The target is a DUF3006 domain-containing protein from Alkalicoccobacillus.

Target sequence: MKKAVLDRFEDHDLAVLLIGENEKEYNVSRSILPKEVKEGSHLFVKLENDIVHSVTLDEEATKATENRIHNKMDKLREMKKMKRRSK

Starting nanobody, numbered sequentially along the chain: QVQLVESGGGLVQPRGSLRLSCAASGFTFSLADMSWYRQAPGKEREMVSTISRDGDRTNYSDSVKGRFTISRDNAKNTVYLHMNSLKPEDTAVYYCNALNYPKQPWGQGTQVTVSS

Predicted starting complex, target first:
Amino acid sequence: MKKAVLDRFEDHDLAVLLIGENEKEYNVSRSILPKEVKEGSHLFVKLENDIVHSVTLDEEATKATENRIHNKMDKLREMKKMKRRSK
Amino acid sequence: QVQLVESGGGLVQPRGSLRLSCAASGFTFSLADMSWYRQAPGKEREMVSTISRDGDRTNYSDSVKGRFTISRDNAKNTVYLHMNSLKPEDTAVYYCNALNYPKQPWGQGTQVTVSS
């Protein structure tokens, strides 16, 4: 099993996955993906001879990423309040 | 090193026919799903057809369904696109690629031109 992220959907029922530590791009059919995926979803991918065999949703990692984005947005808002945008 | 070489394009009259070929090397072709795409001038590349690794599943875009037939010969590491009833709207550069496999650079493609 390797970790992956759904980078984007493309026309004609295709999607681009970023698989593994090197975030290698794969074009996949949307039919191989879990039904509830969205752009930014974290996935588990089973590869056989560099071919995608199965894809499942990593719900825990997807939720954790959403919380990190939320916290970063709050921190950026606080930094903006402390710094005057003068130039 | 993965190589995908498209051929078989040319100039054809409306309602004519062509067969495109894509010779593949550098990966286990018999285990990969294959696809044809096309790109007309000033337009985005679009999927035309897909075929499963053993040839038992095929898909077509609505614009070509009923007119185009995808096939493959795993002994020759080749995928084909049989195009019938060609229309001026089919004029494009046609490319092949693999699905469910690491994204490969596009080849040169093969030009299909249907006279208007």

All structures and binding outcomes here are computed, not measured.

The first trial is N100G, in the nanobody's CDR3, where N100 makes backbone-to-backbone hydrogen bonds with target N27 and V52. If this substitution is made, binding is likely to be comparable, and the starting design remains the template. Glycine keeps those bonds, which suggests that the main chain does much of the work here.

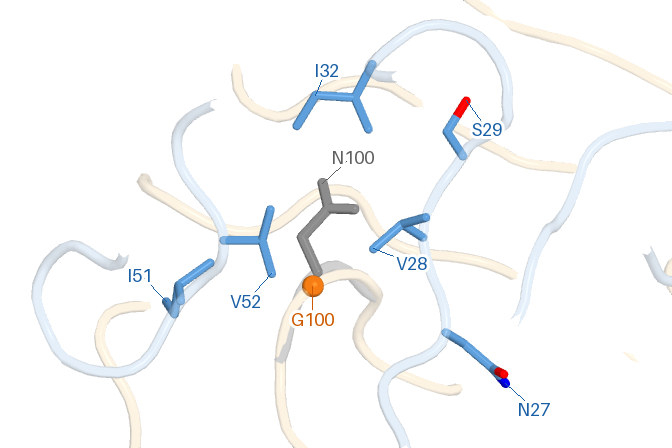
N100G near target N27 and V52, with the old side chain gray, the new residue orange and the target's residues blue. Dashes in these pictures mark polar contacts in a single prediction; the discussion ignores those that don't recur across predictions.

Y101H changes the next CDR3 residue, a tyrosine lying against target D50 and I51. When it is introduced, predicted binding is essentially unchanged, so the template stands. Histidine keeps I51, gives up D50 and adds a backbone hydrogen bond with target N27, while binder K103 loses its salt bridge to target E25. These changes may roughly cancel.

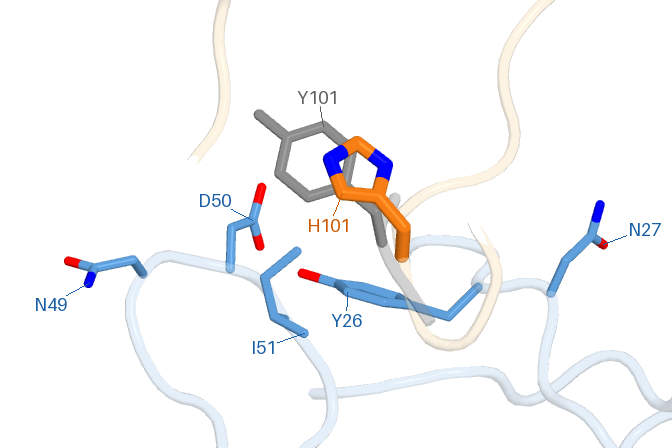
Y101H with target N27, D50 and I51.

L99I alters a CDR3 leucine that only grazes target L14 and N27. The variant, modelled in complex with the target, seems no different as a binder and is not kept. Isoleucine rests against target L14, V28 and S29, and binder Y101 gains a backbone bond with N27, but the extra contacts bring no evident benefit.

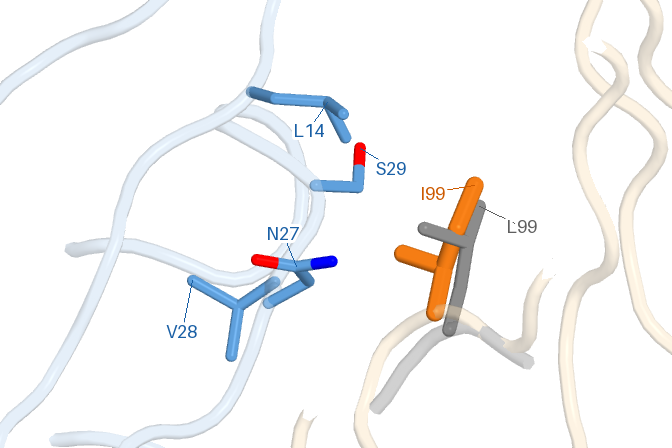
L99I beside target L14, N27, V28 and S29.

P102D replaces the CDR3 proline that sits against target K24, Y26 and D50. It is a predicted loss for binding and is dropped. The variant cannot be placed reliably on the target, so there are no new contacts to read. Aspartate probably gives up the ring's fit against Y26, loosens the loop and brings a like charge toward D50.

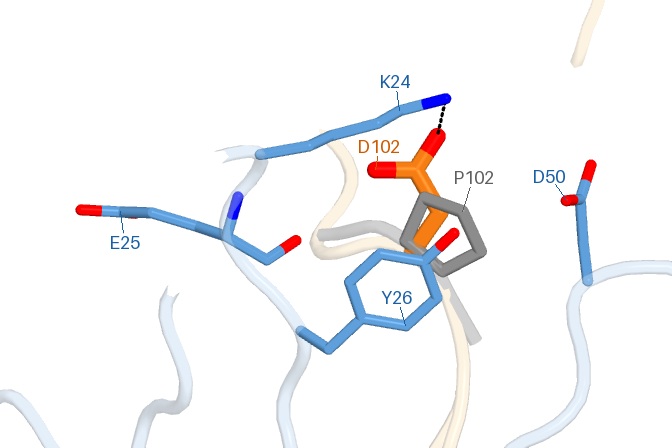
P102D with target K24, E25, Y26 and D50.

A32K moves to CDR1, where the alanine just brushes target I51. Taken on its own, it appears to disfavor binding in the model, and the template stays. The predicted binding mode is uncertain, but a long, charged side chain plausibly sits badly beside a hydrophobic isoleucine.

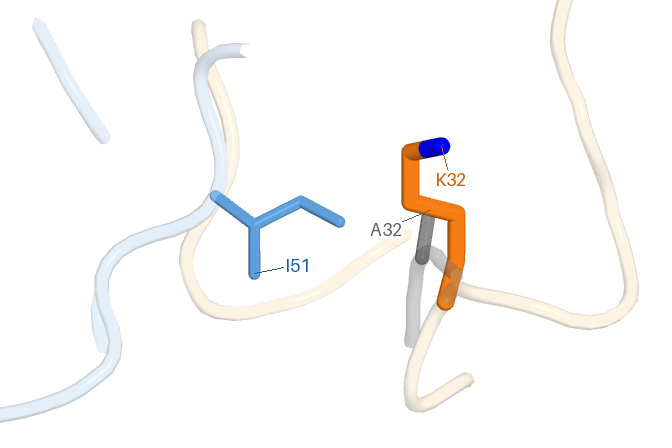
A32K next to target I51.

N100W returns to the asparagine whose backbone pairs with target N27 and V52. If this change is made, binding is likely to be much poorer, so it is set aside. No dependable complex emerges. A broad, rigid indole may not fit while the main chain holds that pairing.

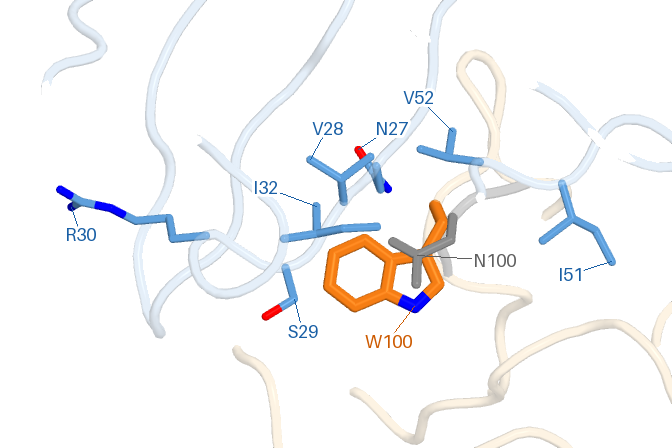
N100W laid onto the template's pose, among target N27, S29, I32 and V52.

L99Y puts an aromatic ring in place of the leucine that lightly meets target L14 and N27. With it in the template, predicted binding is weakened, and leucine stays. The placement is unreliable. Since isoleucine is tolerated, the site may have room for an aliphatic side chain but not for a longer phenol.

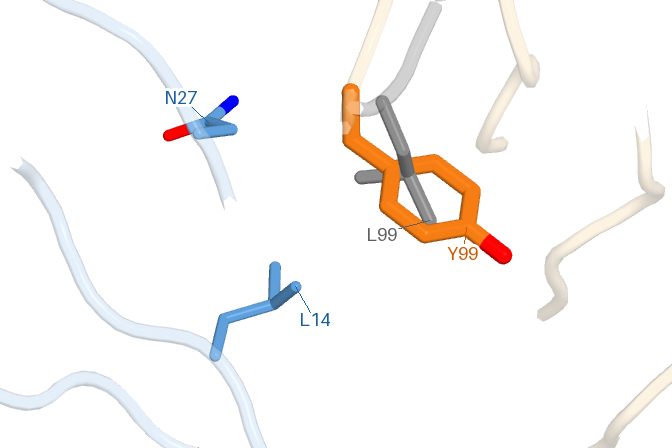
L99Y with target L14 and N27.

N100S tries a smaller polar residue at the position backbone-bonded to target N27 and V52. The modelled variant is seemingly a weaker binder, has no well-defined position on the target and is discarded. The contacts do not explain this: serine could in principle make the same backbone bonds, and the even smaller glycine is tolerated.

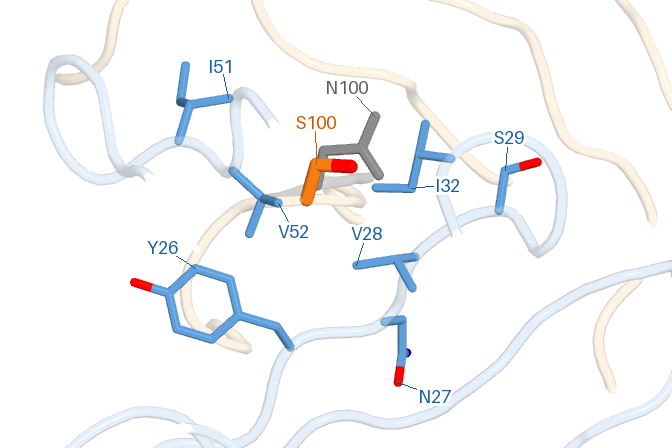
N100S near target N27, S29, I32 and V52.

Y101P exchanges the tyrosine on target D50 and I51 for proline. This is a computed loss for binding and is not carried forward. The docking is uncertain, but proline has no amide hydrogen and restricts the backbone, either of which could disturb the loop's pairing with the target around N27.

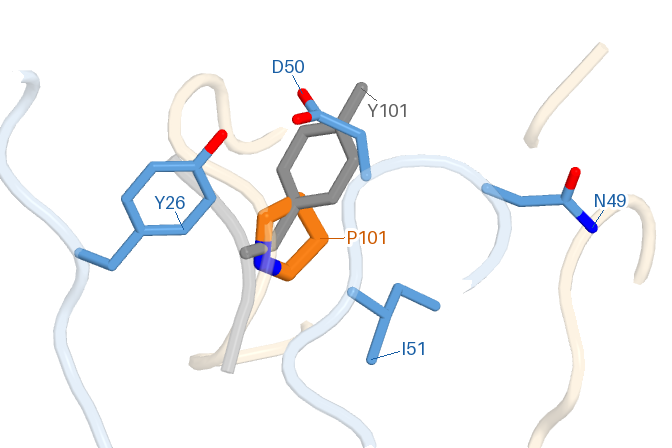
Y101P with target Y26, D50 and I51.

N100V places a small hydrophobic side chain on the backbone that bonds to target N27 and V52. By itself, it appears to disfavor predicted binding strongly, and the template is unchanged. The model settles on no trustworthy arrangement. Valine branches right next to the main chain, which may crowd the pairing or alter the loop's shape.

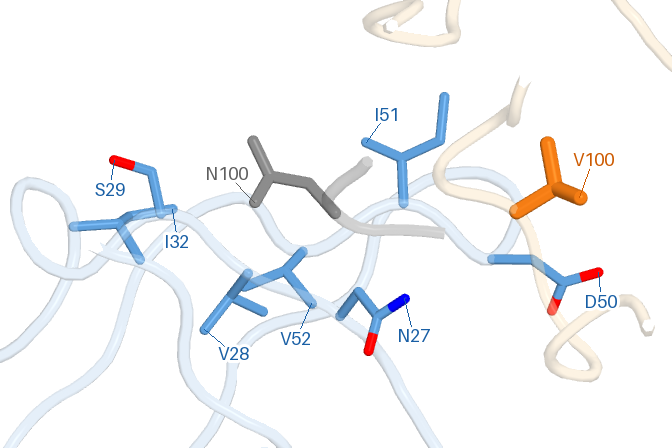
N100V laid onto the template's pose, near target N27, I51 and V52.

L99P replaces the leucine in slight contact with target L14 and N27. With this substitution, binding is likely to be poorer, so it too is dropped. The complex is ill-defined. As leucine touches so little, the cost probably comes from constraining the backbone just ahead of binder N100.

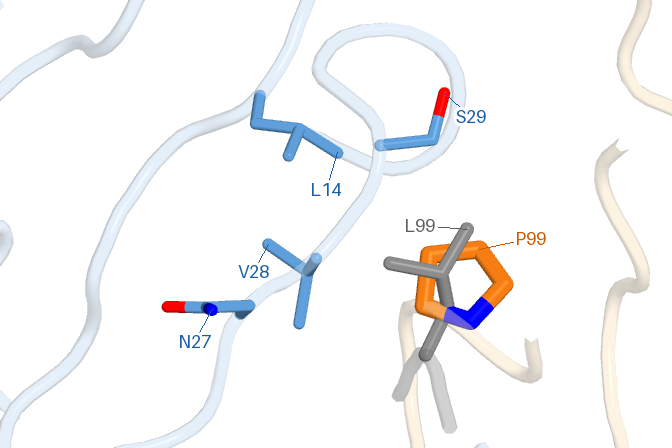
L99P beside target L14, N27, V28 and S29.

K103Y changes a CDR3 lysine that lies along target E25 and N27, makes both a backbone bond and a salt bridge with E25, and sits near the like charge of R8. When tyrosine is introduced, predicted binding is weakened, and lysine is retained. No credible pose is found. Any relief from R8 is presumably outweighed by losing a flexible, positive side chain beside the target's acidic residues.

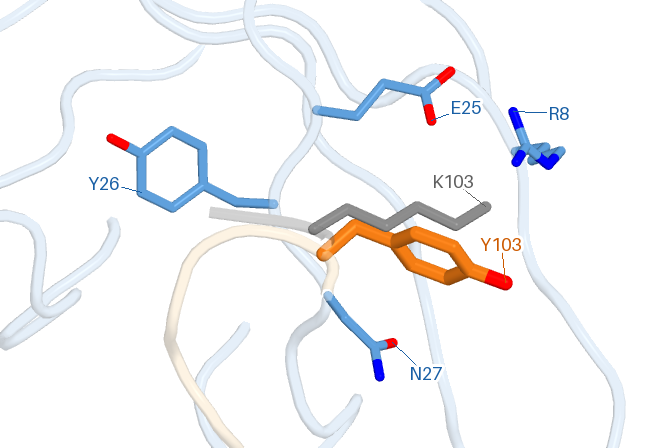
K103Y with target R8, E25, Y26 and N27.

N100I again substitutes the asparagine paired through its backbone with target N27 and V52. In the model, this variant is seemingly a far weaker binder, and it is not adopted. Its placement is doubtful too. Isoleucine shares valine's branch point, which supports the idea that bulk close to the main chain is unwelcome here.

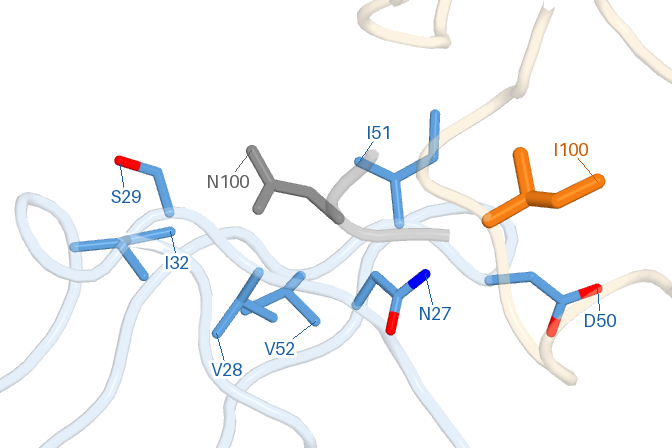
N100I laid onto the template's pose, near target N27, I32 and V52.

Y101A trims the tyrosine resting on target D50 and I51 to a methyl group. It is a predicted gain for binding and becomes the template. Alanine loses that packing but makes a backbone hydrogen bond with target N27. Binder N100 now reaches target I32, framework R45 bonds through its backbone to target H12, and binder K103 meets target V16 while losing its E25 salt bridge. Histidine also makes the N27 bond without a gain, so the likelier explanation is that removing the ring lets the nanobody settle more favorably.

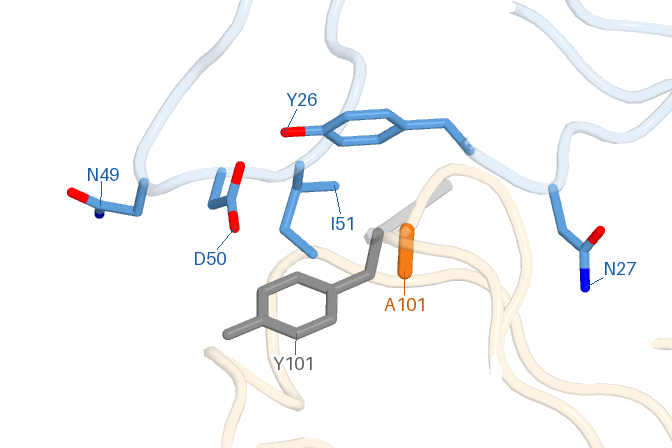
Y101A with target Y26, N27, D50 and I51.

Q104A, made on the Y101A template, shortens a CDR3 glutamine with no consistent target contact. Taken on its own, it appears to favor binding in the prediction, and it is carried forward. Alanine makes no steady contact either, but binder T28 in CDR1 gains hydrogen bonding to target D50. The effect is presumably indirect, perhaps through loop shape, and the local contacts do not account for it.

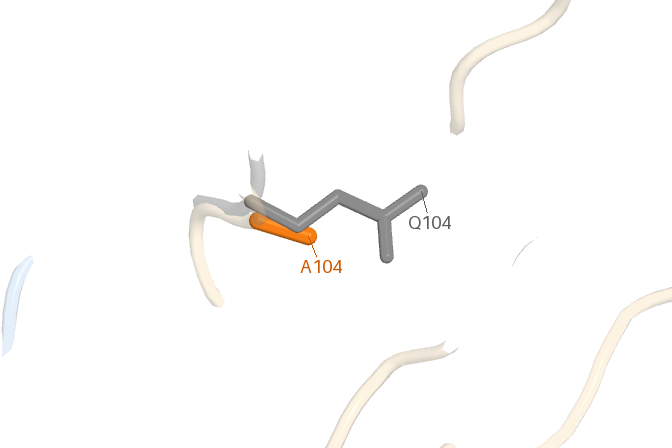
Q104A, with no target residue close enough to be drawn.

N100R is made on the Y101A+Q104A template, where the asparagine pairs with the backbone of target N27 and V52 and also bonds to that of S29. If it is made, binding is likely to be better, and it is kept. Arginine preserves the pairing and gives up the S29 bond, lying against target I32 and V52 and hydrogen-bonding to the backbone of V52 and H53. Framework Y37 shifts from target H12 to D13 and L14, with a hydrogen bond to D13, while binder T28 loses its bonds to D50. Arginine is slender near the main chain, so it probably avoids the crowding suspected for valine, isoleucine and tryptophan while reaching farther than glycine or serine. Those were tried before the alanines were in place, however, so the comparison is imperfect.

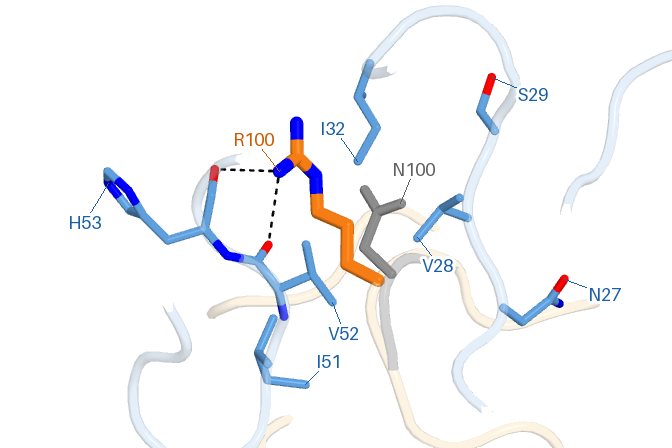
N100R with target N27, I32, V52 and H53.

The best design overall is N100R+Y101A+Q104A, predicted with a confident interface to bind far better than the start.

Final sequence: QVQLVESGGGLVQPRGSLRLSCAASGFTFSLADMSWYRQAPGKEREMVSTISRDGDRTNYSDSVKGRFTISRDNAKNTVYLHMNSLKPEDTAVYYCNALRAPKAPWGQGTQVTVSS

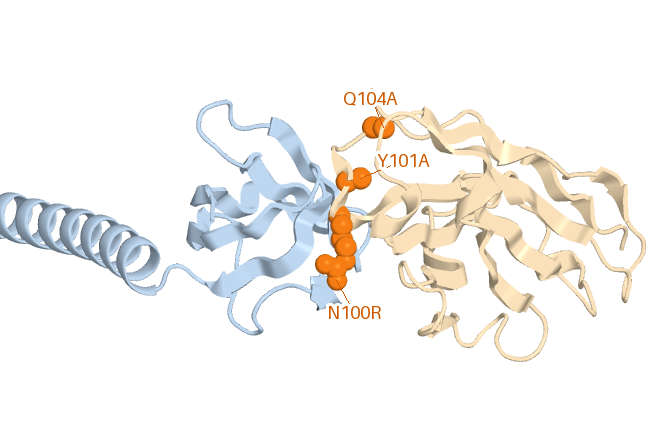
The whole final complex, with the target pale blue, the binder pale orange and the side chains that differ from the start as orange spheres.

The predictions favor a CDR3 that pairs its backbone with the target's strands, through binder residues 100, 101 and 103 to target E25, N27 and V52. Position 100 does best with arginine, whose long stem covers target I32 and V52 and whose polar groups reach the target backbone. Alanine is preferred at 101 and, for less clear reasons, at 104. Proline suits 102, against target K24 and Y26, and lysine suits 103, where it ends up salt-bridged to target E10. Leucine or isoleucine serves at 99.

Around this core, binder L31 rests on target E48, N49 and I51, and framework Y37, E44, R45 and W106 engage target D11 to L14, though none of these binder positions is varied. The predictions argue against β-branched residues, tryptophan or serine at 100, proline at 99 or 101, tyrosine at 99 or 103, aspartate at 102 and lysine at 32.